Interviewer: The target is a DUF86 domain-containing protein from Campylobacterota.

Its sequence: MYDKEIVIDLLHHMIDATEKILHRNRDICSIDDYLQDDNSLMLLDSICMQLIAIGEAVKKIDKETDKKLFKNYTTIPWREVAGMRDILSHHYFDLNAEVVYEVTTEHILNLQTVLKEILNDYP

The starting minibinder: SPYREIARAIKERGPDSYLVQIMARYLEKLIDKFENAPPGEREALEEMIEDLIEMIEEFIERLENN

Designer: Every structure and outcome here is computed, and none has been confirmed by experiment.

Interviewer: The first round puts histidine in place of the binder's Leu63. What happens?

Designer: Leu63, on helix 3, rests against the target's Arg79 and Glu80, with a backbone hydrogen bond to Arg79. The variant is expected to be a weaker binder. It has no reliable placement, but a polar ring may cover those side chains' carbon stems less well than leucine.

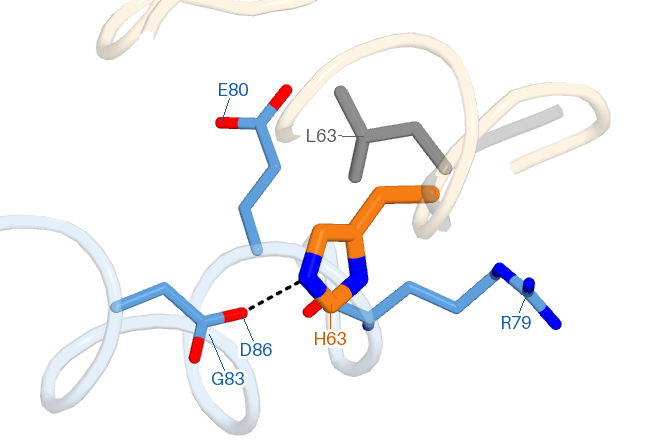
Histidine in place of Leu63 near the target's Arg79 and Glu80, with the old side chain gray, the new one orange and target residues blue. Throughout, dashed lines are the polar contacts of just the one model drawn; only those that persist from model to model count as bonds in the text.

Interviewer: What about leucine in place of Ile22, with tyrosine in place of Phe59?

Designer: Ile22, on helix 2, meets the target's Val99 and Glu102, while Phe59, on helix 3, covers its Glu80, Gly83 and Ile87. The modelled interface deteriorates sharply. No dependable pose emerges, and either replacement could be responsible.

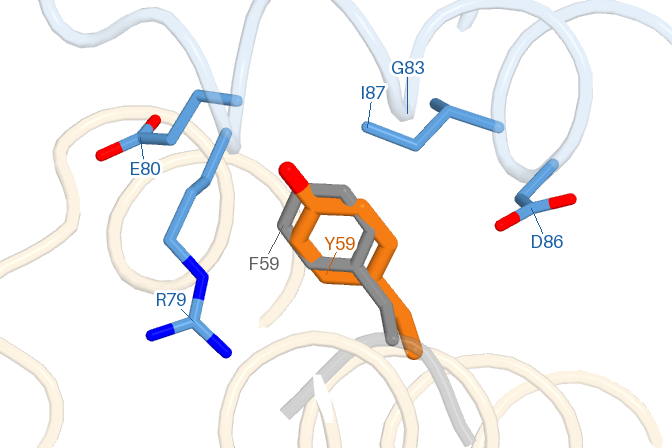
Tyrosine in place of Phe59, with the target's Glu80, Gly83 and Ile87.

Interviewer: And phenylalanine in place of Tyr18, with valine in place of Ile22?

Designer: Tyr18, on helix 2, lies against the target's Glu102, Val103 and His107, near Ile22's patch. The pair is predicted to boost binding greatly and becomes the parent, the design that later replacements build on. Phe18 adds the target's Pro77 and Glu80, Val22 adds Glu98, and the binder's Arg25 gains a salt bridge with Glu102. Phe18 and Leu19 also form backbone hydrogen bonds to Glu80. Trimmer side chains may let the helix settle closer, though neither earns the credit alone.

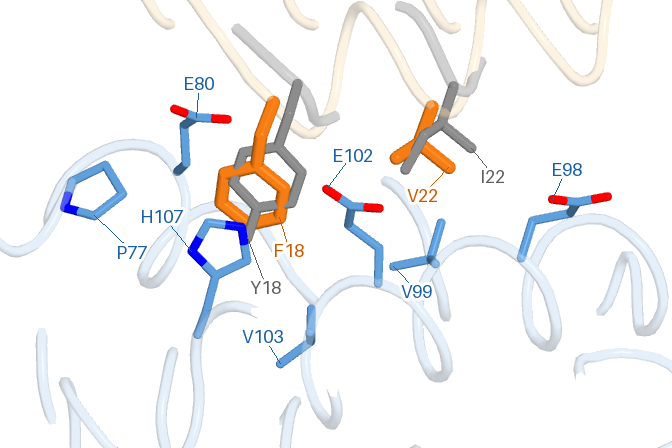
Phenylalanine in place of Tyr18 and valine in place of Ile22, with the target's Pro77, Glu80, Val99 and Glu102.

Interviewer: Suppose tyrosine goes in place of both Val22 and Lys29?

Designer: Val22 touches the target's Glu98, Val99 and Glu102, and Lys29, further along helix 2, forms a salt bridge with Glu98. This is predicted to be severely damaging. The binder's position becomes uncertain; crowding, the loss of a positive charge, or both could be the cause.

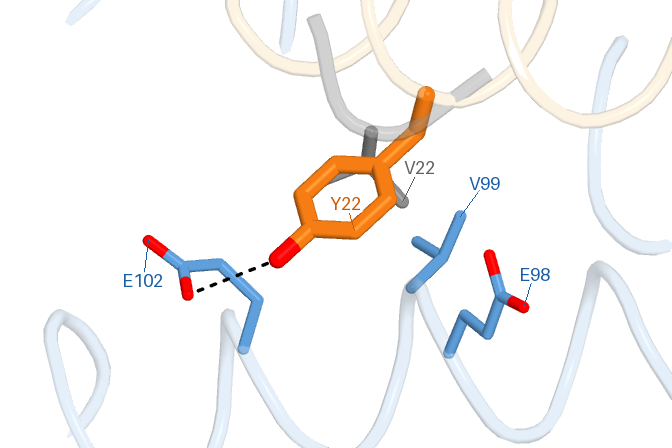
Tyrosine in place of Val22 beside the target's Glu98, Val99 and Glu102.

Interviewer: How about tyrosine in place of Val22, with tryptophan in place of Asn66?

Designer: Val22 has those same neighbors, and the terminal Asn66 only grazes the target's Lys67 and Arg79. We expect a much weaker binder. Tyr22 hydrogen-bonds to the target's Glu102 and Trp66 reaches its Arg79 and Ala82, but the backbone bonds from Phe18 and Leu19 to Glu80 vanish. Both variants with Tyr22 fare badly, suggesting that its bulk displaces helix 2, although it never appears alone.

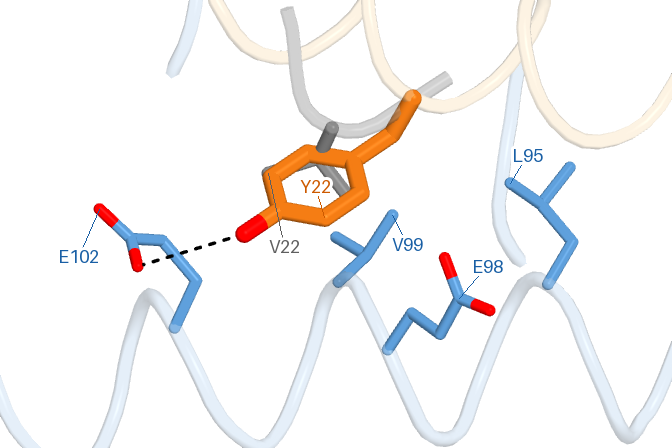
Tyrosine in place of Val22, with the target's Leu95, Glu98, Val99 and Glu102.

Interviewer: What does leucine in place of Phe59 do?

Designer: The parent's ring spans the target's Glu80, Gly83 and Ile87. The replacement is predicted to diminish binding. Leu59 merely brushes Ile87. Glycine has no side chain, so it probably leaves a shallow space that a broad ring fills better.

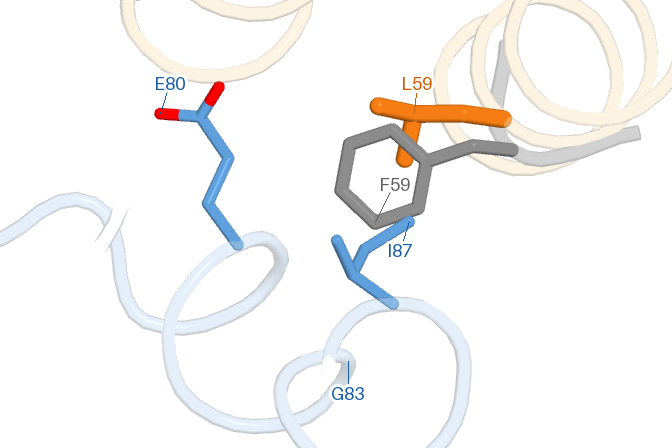
Leucine in place of Phe59 over the target's Glu80, Gly83 and Ile87.

Interviewer: Next, tyrosine in place of Leu19 and glutamate in place of Met23?

Designer: Both sit on helix 2. Leu19 nestles against the target's Glu80, Met84 and Ile87, and Met23 also touches Ile87. The modelled interface deteriorates heavily, leaving no trustworthy arrangement. Extra bulk or a charge could each upset this greasy patch.

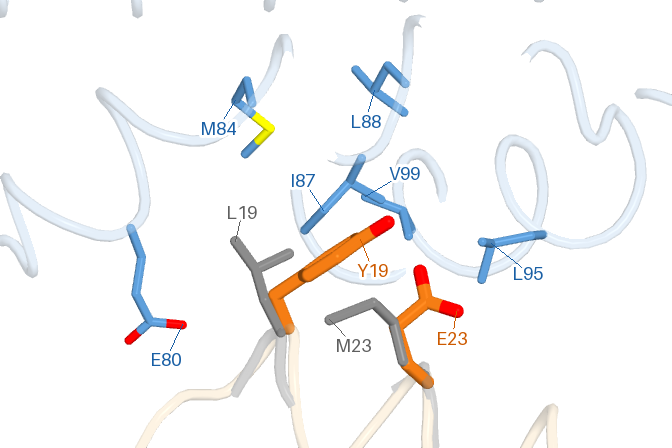
Tyrosine in place of Leu19 and glutamate in place of Met23, laid onto the parent's pose near the target's Met84 and Ile87.

Interviewer: And tyrosine in place of Ser17?

Designer: Ser17, in the loop before helix 2, hydrogen-bonds to the target's Glu80. The change is predicted to be damaging. Tyr17 leans on Glu80 without that bond, so serine's short reach likely positions its hydroxyl better.

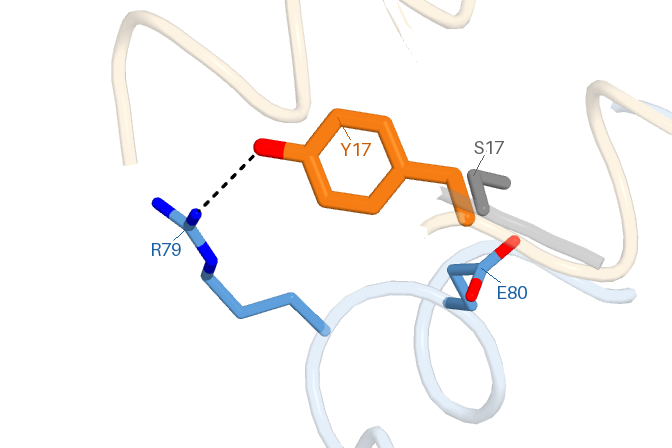
Tyrosine in place of Ser17 near the target's Arg79 and Glu80.

Interviewer: What comes of alanine in place of Asp51?

Designer: Asp51, on helix 3, only skims the target's Tyr92. Alanine is predicted to be tolerated, with no real gain, so Asp51 stays. Ala51 is just as peripheral, suggesting that little depends on this side chain.

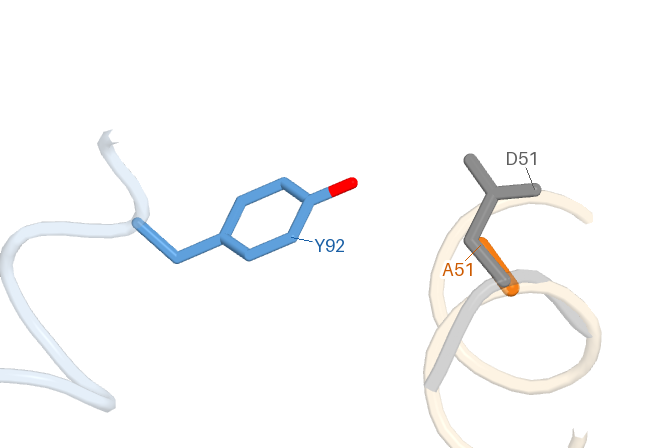
Alanine in place of Asp51 near the target's Tyr92.

Interviewer: Then isoleucine in place of Phe18?

Designer: Phe18 touches the target's Pro77, Glu80, Glu102, Val103 and His107. Predicted binding is about unchanged, and the parent stands. Ile18 retains only the His107 contact and the backbone bond to Glu80. Perhaps a nonpolar residue that preserves this bond is enough.

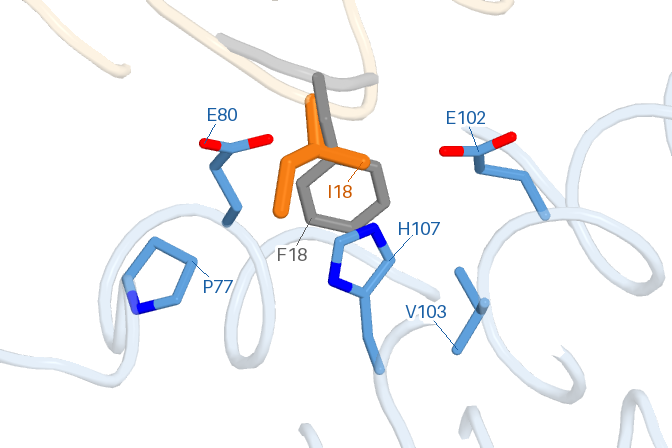
Isoleucine in place of Phe18 among the target's Pro77, Glu80, Val103 and His107.

Interviewer: How does threonine in place of Tyr26 fare?

Designer: Tyr26, on helix 2, lies across the target's Asp94 and Leu95. The result is expected to be a weaker binder. Thr26 reaches only Leu95, and a new salt bridge from the binder's Lys33 to Asp94 apparently cannot make up for the ring's coverage.

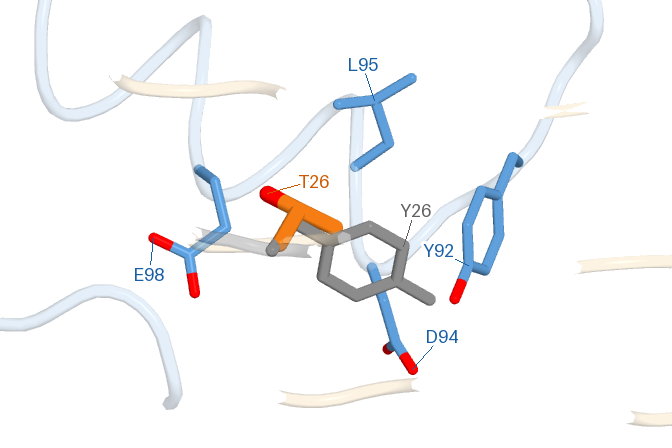
Threonine in place of Tyr26 by the target's Asp94 and Leu95.

Interviewer: And isoleucine in place of Leu52?

Designer: In the parent, this helix 3 leucine makes only glancing contact with the target's Leu95. Isoleucine is predicted to be advantageous and is carried forward. Ile52 and the binder's Met48 now press on the target's Tyr92, while Met55 gains Ile87. Branching nearer the backbone may fit the tyrosine ring more snugly.

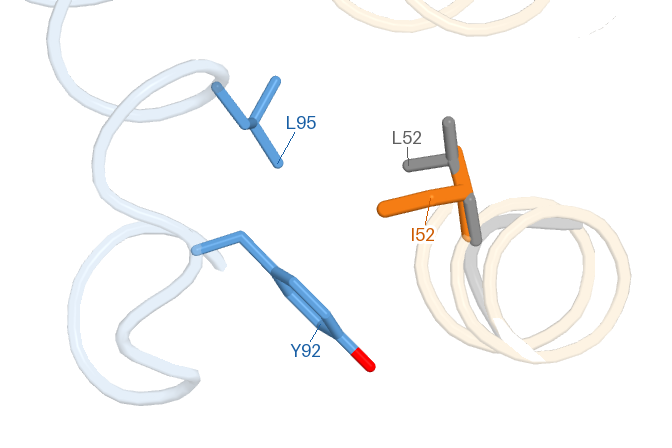
Isoleucine in place of Leu52, with the target's Tyr92 and Leu95.

Interviewer: What about arginine in place of Phe18, with serine in place of Glu64?

Designer: Phe18 sits between the target's Pro77 and His107, whereas Glu64, on helix 3, hardly meets its Arg79. Together they are predicted to diminish binding greatly. Arg18 forms a salt bridge with Glu102, but Arg25 loses its own, and the backbone bonds to Glu80 disappear. Ser64 makes no lasting contact. A charge in the nonpolar site at 18 is the likelier cause, though it isn't isolated.

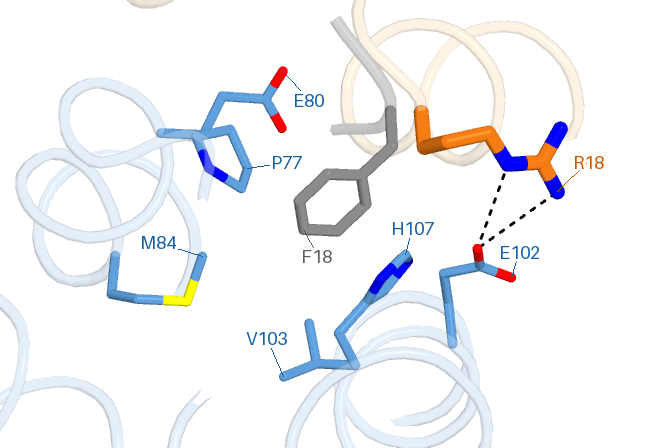
Arginine in place of Phe18 near the target's Glu80, Glu102 and His107.

Interviewer: Suppose leucine goes in place of Met55?

Designer: Met55, on helix 3, contacts the target's Ile87, His90, Tyr92 and Leu95. The modelled interface holds roughly level, so methionine remains. Leu55 keeps only His90, and the contacts don't explain why that costs so little.

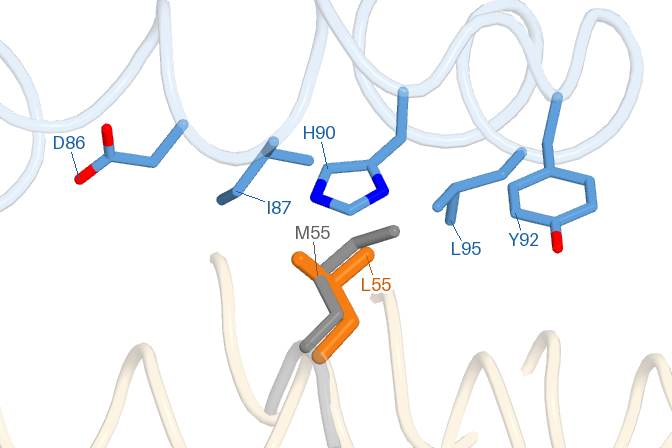
Leucine in place of Met55 among the target's Ile87, His90, Tyr92 and Leu95.

Interviewer: And valine in place of Leu63?

Designer: Leu63 still rests on the target's Arg79 and Glu80. With valine, the modelled interface deteriorates. The backbone bond to Arg79 survives, but the side-chain packing goes. Taken with histidine, this suggests the position needs both reach and nonpolar character.

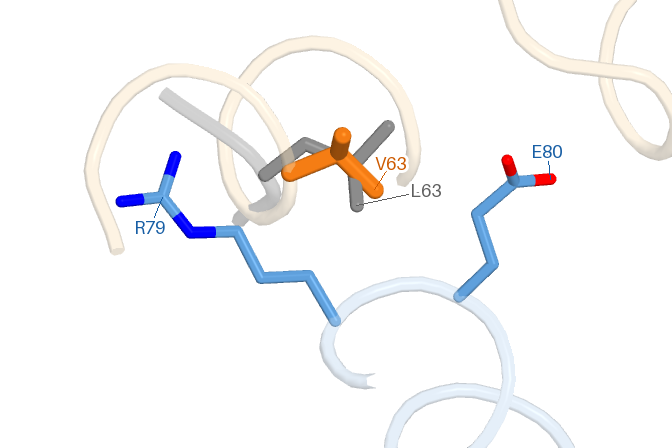
Valine in place of Leu63 beside the target's Arg79 and Glu80.

Interviewer: What happens with tyrosine in place of Arg62?

Designer: Arg62, on helix 3, lies against the target's Asp86 in a salt bridge. The variant is expected to be a stronger binder and becomes the parent. Tyr62 settles onto the target's Arg79 and Gly83 and hydrogen-bonds to their backbone. Covering that surface probably offers more than a salt bridge competing with water.

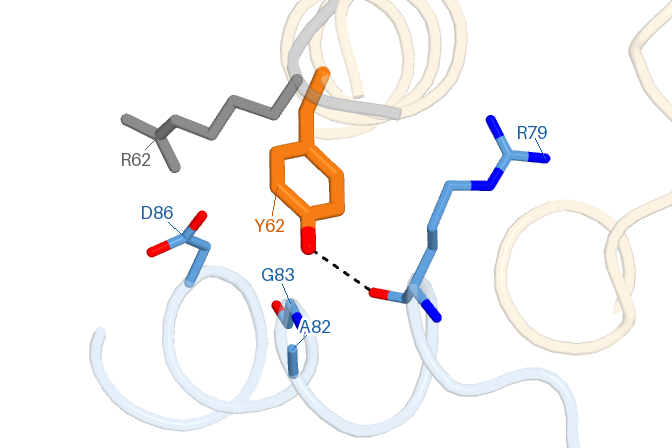
Tyrosine in place of Arg62, with the target's Arg79, Gly83 and Asp86.

Interviewer: Which design is best overall?

Designer: That one, carrying Phe18, Val22, Ile52 and Tyr62. Its interface is confidently modelled, and it is predicted to bind far better than the start.

Its sequence: SPYREIARAIKERGPDSFLVQVMARYLEKLIDKFENAPPGEREALEEMIEDIIEMIEEFIEYLENN

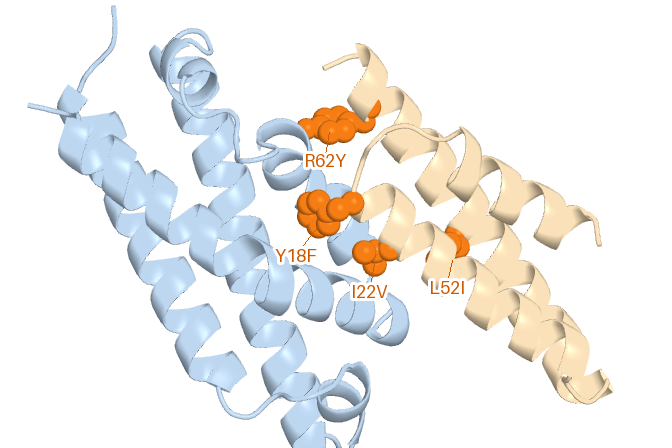
The final complex, with the target pale blue, the binder pale orange and side chains that differ from the start as orange spheres.

Interviewer: So what does this target want from a binder?

Designer: Around helix 2, the predictions favor Ser17 and the backbone of residues 18 and 19 bonding to the target's Glu80, with phenylalanine or isoleucine at 18 and compact valine at 22. They favor keeping Leu19 and Met23 against the target's Ile87, Tyr26 over its Asp94 and Leu95, and Arg25 and Lys29 opposite its Glu102 and Glu98, though of these only Tyr26 is changed alone.

On helix 3, they favor Ile52 against the target's Tyr92, the rings of Phe59 and Tyr62 over its Gly83, and Leu63 against its Arg79. Positions 51 and 55 allow some freedom.

They disfavor shrinking 26, 59 or 63, and placing tyrosine at 17 or histidine at 63. On the evidence of paired replacements only, they also warn against bulk at 19 or 22 and charge at 18 or 23.